# Mutating a minibinder against a PIN domain-containing protein

The binder covered a mostly helical surface of a PIN domain-containing protein, where nonpolar side chains lay among polar loops and charged residues. The starting design, a 68-residue minibinder, met this surface with two helices.

Target sequence: MTAPLLDTNILFYAFTNDARAAKAQKLLSEPFILSVQALNEFANVAPRKLRMSWPEVRSAIEDVSGLAVAIQPIDRECNLQALNLVERFNFSFYDALMIAAALLAGSKHVFSEDMQHELIVDGRMTILNPFTGMSG

Starting design: EISKAEKILKQFWGLIEDVKKKTKDEKLLEKWVDLLEAMLKVLLRRAADDDDDYDIDDFFDDDDDDDD

In silico complex, binder last:
Amino acid sequence: MTAPLLDTNILFYAFTNDARAAKAQKLLSEPFILSVQALNEFANVAPRKLRMSWPEVRSAIEDVSGLAVAIQPIDRECNLQALNLVERFNFSFYDALMIAAALLAGSKHVFSEDMQHELIVDGRMTILNPFTGMSG
Amino acid sequence: EISKAEKILKQFWGLIEDVKKKTKDEKLLEKWVDLLEAMLKVLLRRAADDDDDYDIDDFFDDDDDDDD
Repeated sequence: MTAPLLDTNILFYAFTNDARAAKAQKLLSEPFILSVQALNEFANVAPRKLRMSWPEVRSAIEDVSGLAVAIQPIDRECNLQALNLVERFNFSFYDALMIAAALLAGSKHVFSEDMQHELIVDGRMTILNPFTGMSG
Repeated sequence: EISKAEKILKQFWGLIEDVKKKTKDEKLLEKWVDLLEAMLKVLLRRAADDDDDYDIDDFFDDDDDDDD
């Protein structure tokens, strides 16, 4: 029922020929949620890293947003929950903000390469690295 | 080279077929094909420019502090 929230690097890998791209593309072909933070991070680096023009970035963001089950906004409540998370977990603040967005969206899973694989948050959400065994 | 472009197109055709097996929602499939088209444009441009030397691991780790 509840779709996973995907971290930003999954979106990026889907636009590359990296070994992780195939898995990233598959995750995007199934139900998913994104934080607006992921969209912002993509827009920040895609022009230089993927050599995308601003119209291309706009089009890609519109396309992925139309596929997502939900795009979770970043509001003051999300900010507050992230602040609570960094007091309880060894997250960077921006990772905590992504996790807060996932909790507010009701996701039971966050797929992220950079966070602790199999960490359980609040007894109801699990962080998973979908690339385990691939990064080598 | 033609073989890089052909490989990318073959991969994307496979992804389209996989999604067609999973869903009968034509509107959802159409949206996903639009996203694939966006990805394809980026990948084919890079293949045509012979830009295979990008290290994707540098994507997130090395350039967070790039000049504004």

All structures and binding changes described here were computed, not observed in experiments. Each variant was compared with the reference, the best design up to that point. Mutations always refer to the binder.

## 1. I56V

Binder I56, in helix 2, rested against target Y13. Introducing I56V left the predicted grip on the target about the same. Valine made no lasting contact, suggesting that the Y13 contact contributed little. The reference was kept.

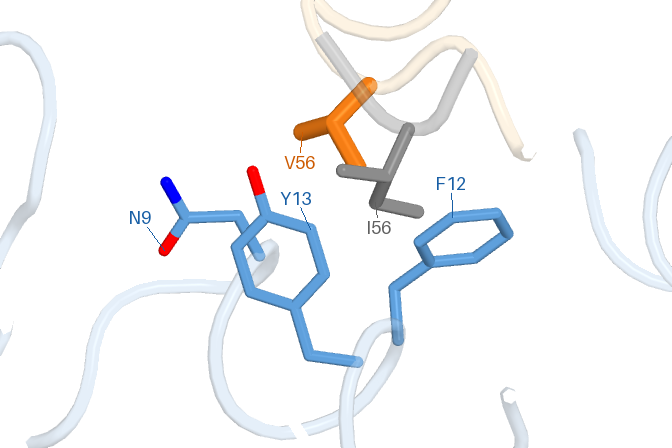
I56V near target N9, F12 and Y13, with the old binder laid onto the new pose, the old side chain gray, the new one orange and target residues blue. Only one of the repeated predictions is pictured each time, with dashes for its possible hydrogen bonds; the text goes by what most predictions agree on, which may be fewer bonds.

## 2. D58S/D63A

Neither binder D58, in helix 2, nor binder D63, in a loop, had a stable target contact. With D58S/D63A, predicted affinity stayed level. The replacements were also unengaged, which probably explains why removing these charges mattered little. The reference stood.

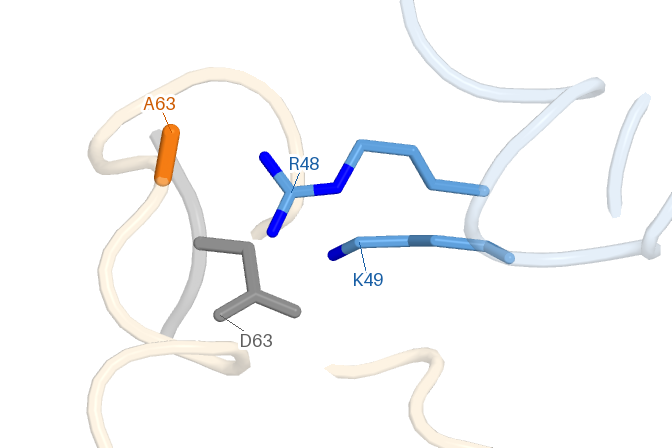
Binder mutation D63A near target R48 and K49.

## 3. R46N

Binder R46, in helix 2, grazed target F15, T16 and L50, and was changed to asparagine. The outcome for modelled binding was no clear change. Asparagine only brushed target L50 and R51, apparently trading one marginal fit for another, and was not retained.

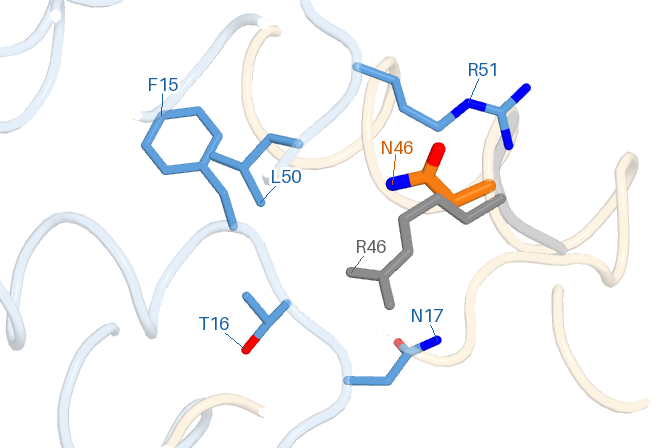
R46N beside target F15, T16, N17, L50 and R51.

## 4. D34N/L35R

In helix 2, binder D34 sat near the like charge of target D63, while binder L35 lay against target D63 and V64. Of the reference and the D34N/L35R variant, the reference was predicted to bind far better. The variant could not be placed reliably on the target. Forcing a long, charged arginine into leucine's partly nonpolar site was a plausible cause, although the two mutations were not separated.

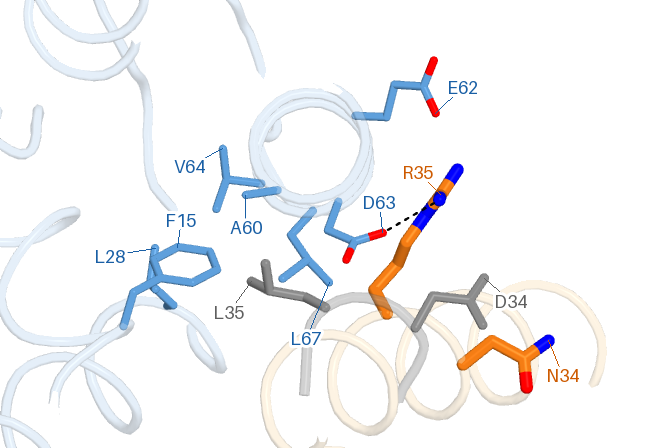
D34N/L35R near target A60, D63, V64 and L67.

## 5. Y54L

Binder Y54, in helix 2, made glancing contact with target K49. Placing Y54L on the reference left its computed hold essentially unchanged. Leucine settled against target T16, a contact that seemed to add little, and the reference was kept.

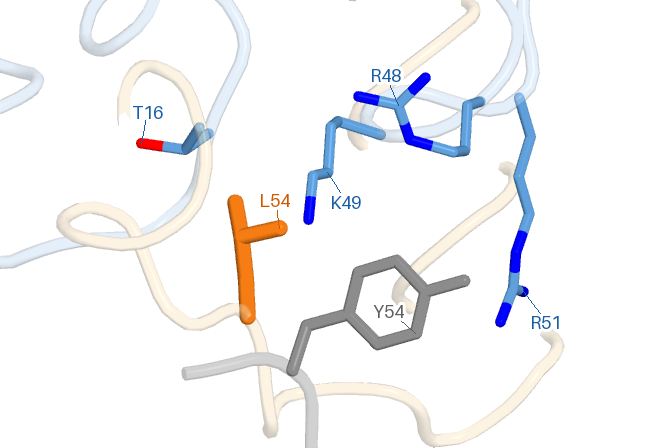
Y54L near target T16, R48, K49 and R51.

## 6. M39Q

Binder M39, in helix 2, lay against target A14 and F15. With M39Q, predicted affinity fell, and the reference remained. The variant's position on the target was uncertain. Glutamine is close to methionine in size, but its amide needs hydrogen-bond partners that this nonpolar patch probably could not supply.

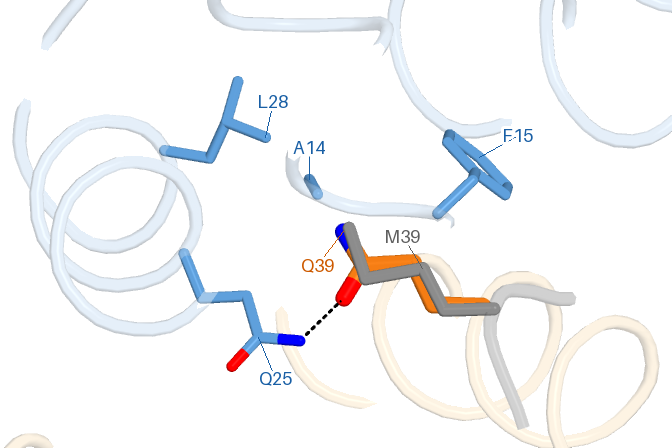
M39Q beside target A14, F15, Q25 and L28.

## 7. F12D

Binder F12, in helix 1, lightly touched target Q25 and was replaced by aspartate. The result was a decline in modelled binding, so the reference stayed. No dependable binding arrangement emerged. A short, charged side chain may have been poorly suited to the space beside Q25, or may have destabilized the binder's helix.

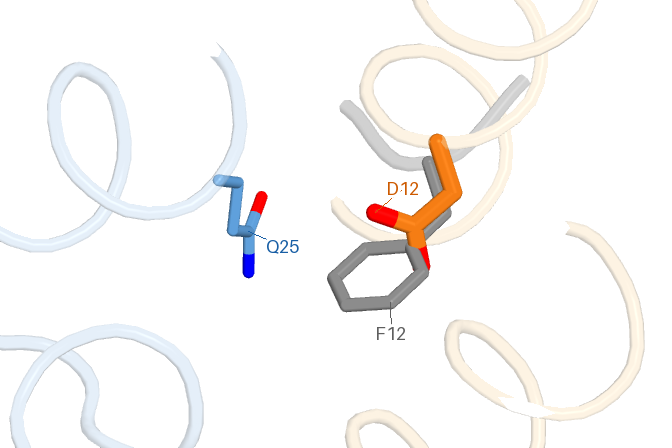
Binder mutation F12D beside target Q25.

## 8. W32R/R46Q

In helix 2, binder W32 leaned on target S29 and L67, and binder R46 skimmed target F15, T16 and L50. Between the reference and W32R/R46Q, the better predicted binder was the variant, which became the new reference.

R32 kept tryptophan's contacts and added a hydrogen bond to the backbone of target S29. Q46 hydrogen-bonded to the backbone of target F15 and L50, perhaps reaching where the shorter asparagine had not. Elsewhere, binder M39 gained target L28 and binder D34 lost its unfavorable proximity to target D63, while contacts with target G66 and A60 lapsed. The backbone bonds plausibly helped, but neither mutation could be credited alone.

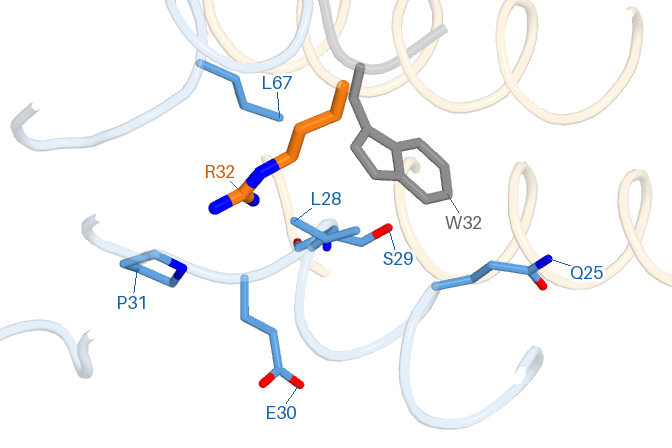
W32R near target S29, E30, P31 and L67.

## 9. L43A

Binder L43, in helix 2, covered target F15, T16 and N17. Adding L43A left the predicted grip about where it was. Alanine only grazed those residues, while binder I8 reached target N17 and binder L15 reached target K26, possibly offsetting the loss. Leucine was retained.

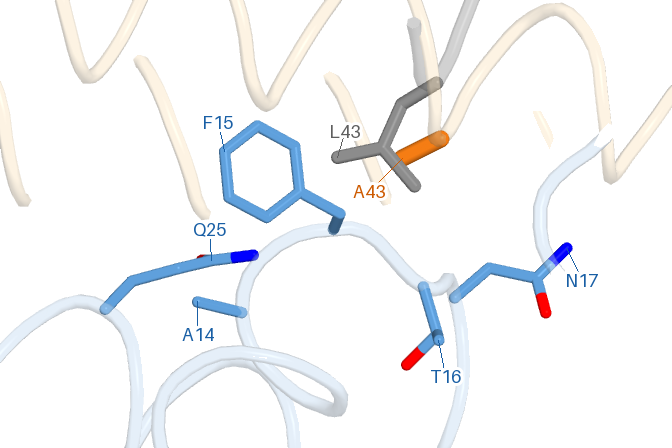
L43A near target F15, T16 and N17.

## 10. G14A

Binder G14, in helix 1, had no persistent target contact. With G14A, computed affinity was flat. Alanine generally favors helices more than glycine does, but it made no contact either, and the reference was kept.

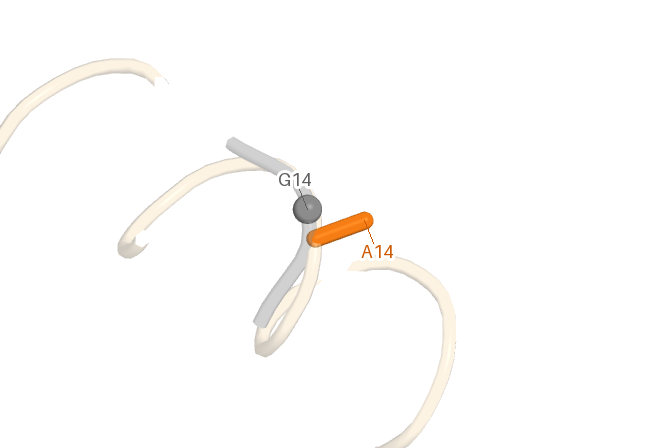
G14A, with no target residue close enough to be drawn.

## 11. A38R

Binder A38, in helix 2, lay just within reach of target F15 and D63, and was changed to arginine. The outcome for predicted binding was an improvement, and A38R was carried forward. Arginine stretched along target S59 and A60 and formed a salt bridge with target D63, although binder L43 lost target N17. The long side chain probably filled unused space while bringing a positive charge to an acidic part of the surface.

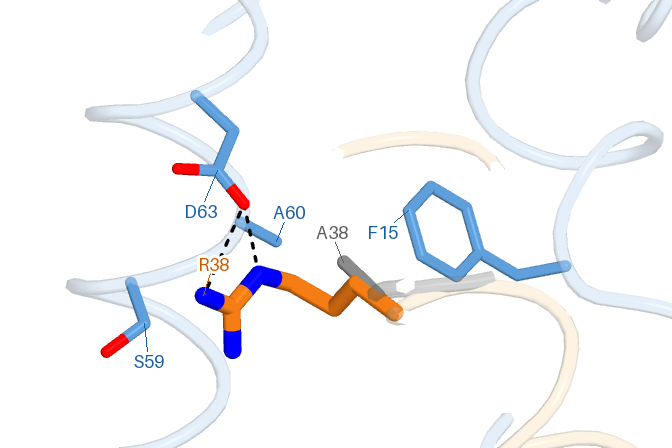
A38R near target F15, S59, A60 and D63.

## 12. R32M/Q46L

Binder R32 hydrogen-bonded to the backbone of target S29 and touched target L67, while binder Q46 bonded to the backbone of target F15. Of the reference and R32M/Q46L, the reference was by far the better modelled binder.

Methionine still touched target S29 and L67, and leucine met target R51, but both hydrogen bonds vanished. The binder shifted, gaining target G66 through K31 while its M39 lost target L28 and its L43 lost target F15. The polar side chains had probably helped to position helix 2, though their separate shares were unresolved.

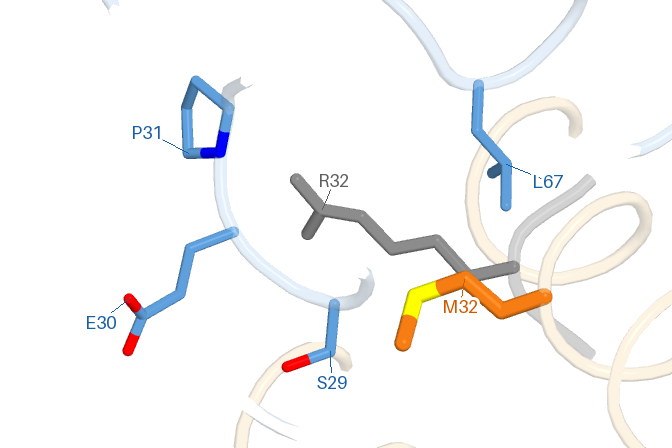
R32M near target S29, E30, P31 and L67.

## 13. M39W

Binder M39 now nestled against target A14, F15, Q25 and L28. Putting M39W into the reference loosened its predicted grip, and methionine stayed. Tryptophan touched the same residues and binder R38 gained target F15, but binder F12 lost target Q25 and binder V42 lost target M52. The rigid ring may have displaced neighboring contacts. Together with M39Q, this suggested a site needing a nonpolar side chain of moderate bulk.

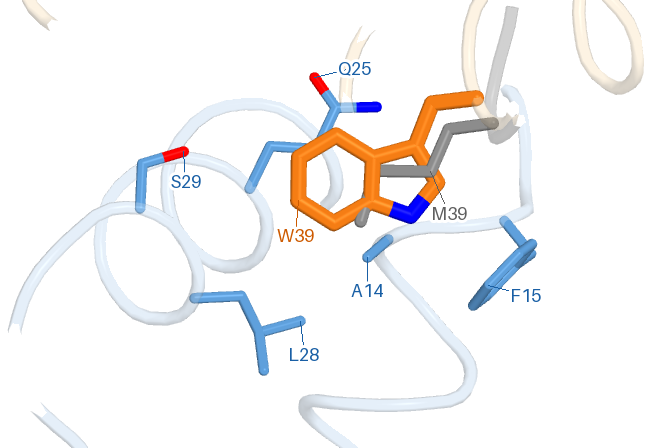
M39W beside target A14, F15, Q25 and L28.

## 14. Q46L/D49G

In helix 2, binder Q46 bonded to the backbone of target F15, and binder D49 formed a salt bridge with target R51. With Q46L/D49G, predicted affinity went down, leaving the reference in place.

Leucine lay against target L50 and R51, and glycine scarcely reached R51. Binder L43 regained target N17 and binder R45 bonded to the backbone of target L50, while binder V42 lost target M52. Losing the original hydrogen bond and salt bridge likely outweighed the gains. Both Q46L variants had fared worse, but each carried another mutation.

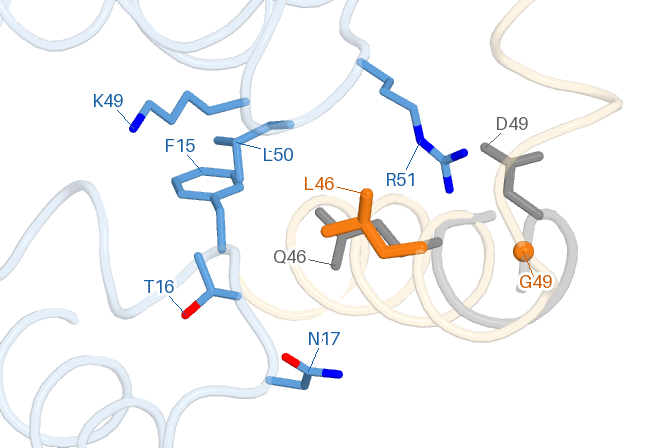
Q46L/D49G near target F15, T16, L50 and R51.

## 15. F12M/D18E

In helix 1, binder F12 by now rested on target Q25, whereas binder D18 had no regular partner. The two were changed to methionine and glutamate, respectively. The outcome for computed binding was a gain, and F12M/D18E entered the reference.

Methionine preserved the Q25 contact and, unlike the earlier aspartate, kept the position nonpolar. Glutamate, one carbon longer than aspartate, formed a salt bridge with target K26. That extra reach was a plausible explanation, but neither mutation was tested alone.

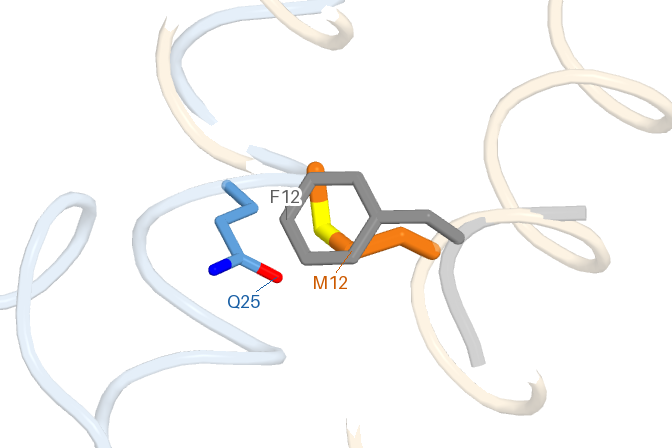
F12M beside target Q25.

## 16. L15V

Binder L15, in helix 1, touched target Q25 and K26. Comparing the reference with L15V, the stronger predicted binder was the variant, which became the reference.

Valine kept both contacts and added target A22. Binder E18 settled against target K26 and binder V19 against target S29. Binder K22 exchanged its proximity to the like-charged target K26 for a salt bridge with target E30, although binder M39 lost target L28. The smaller side chain may have let helix 1 sit more snugly.

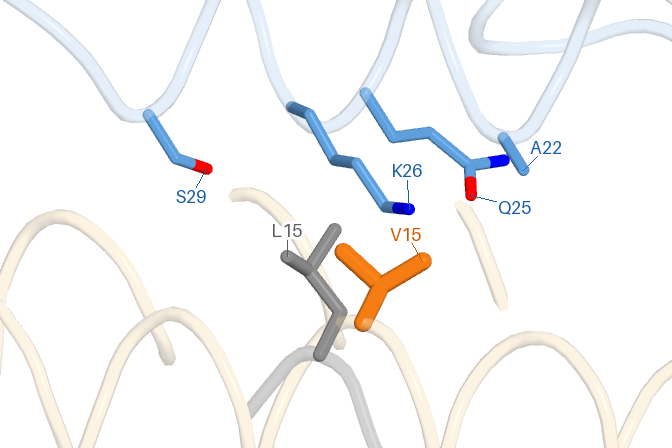
L15V near target A22, Q25, K26 and S29.

## 17. I8L/G14D

In helix 1, binder I8 touched target N17, and binder G14 remained unengaged. Introducing I8L/G14D left the modelled grip much the same. Leucine kept the N17 contact, aspartate found no partner, and binder V15 lost target Q25. A conservative swap and a change away from the interface apparently mattered little, and the reference was kept.

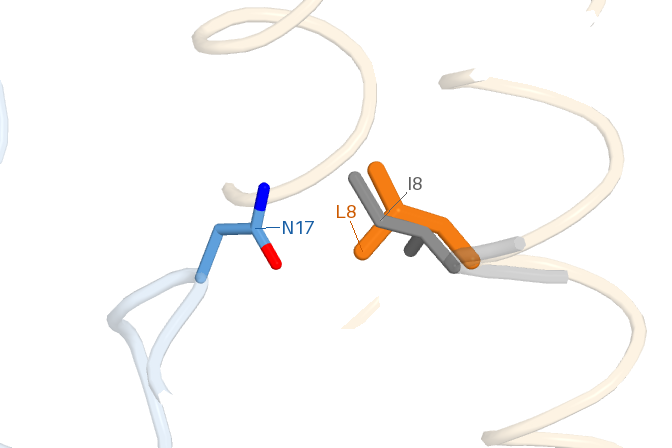
I8L beside target N17.

## 18. D34R/L43A

Binder D34 grazed target D63, and binder L43 covered target F15, T16 and N17. With D34R/L43A, predicted affinity held roughly steady, and the reference stood. Arginine formed a salt bridge with target D63, while alanine kept only target T16. Because L43A alone had been neutral earlier, the new bridge probably added little, perhaps because binder R38 already paired with that aspartate.

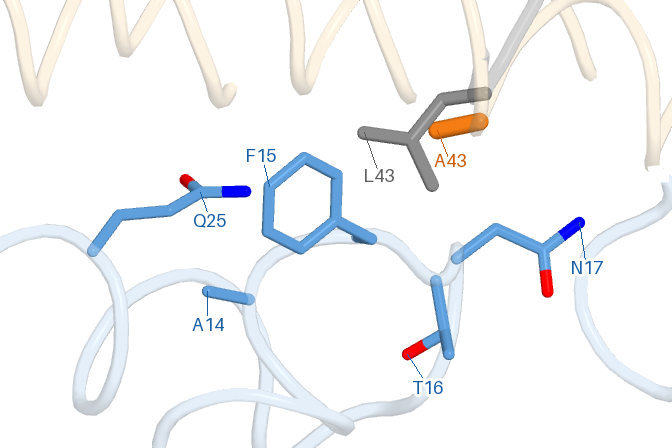
L43A near target F15, T16 and N17.

## The final design

The best design was the variant from trial 16, carrying F12M/L15V/D18E/W32R/A38R/R46Q. It was predicted to bind far better than the starting design, and its interface was modelled with confidence.

Final design: EISKAEKILKQMWGVIEEVKKKTKDEKLLEKRVDLLERMLKVLLRQAADDDDDYDIDDFFDDDDDDDD

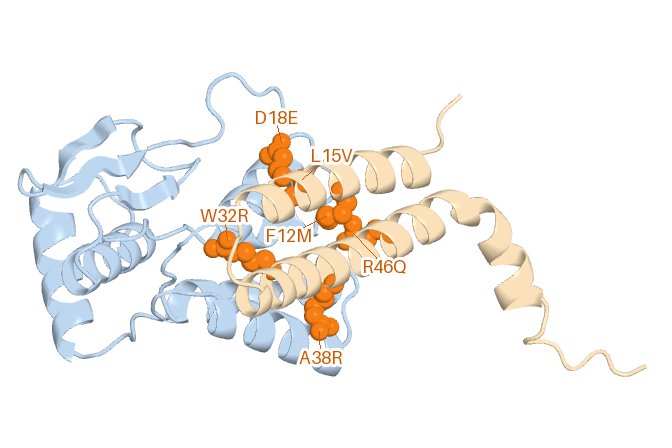
The final complex, with the target pale blue, the binder pale orange and side chains that differ from the start shown as orange spheres.

## What the predictions favored

The predictions favored a nonpolar center on helix 2, with binder L35 against target V64 and L67, M39 against target A14 and F15, and V42 against target F15 and M52. Around it, they favored polar side chains able to reach a partner. Binder R32 and Q46 bonded to the target backbone, R38 paired with target D63, R45 with target E56, and D49 and D50 with target R51.

On helix 1, the preferred combination was a nonpolar residue at binder position 12 beside target Q25, a compact valine at 15, and E18 and K22 opposite target K26 and E30. Evidence for a single position was clearest for R38, M39 and V15, which were tested by single mutations. Binder positions 14, 43, 54, 56, 58 and 63 tolerated the substitutions tried.

The predictions argued against glutamine or tryptophan at binder position 39 and aspartate at 12. Less certainly, because the mutations came in pairs, they also disfavored arginine at 35 and the removal of polar groups at 32, 46 and 49.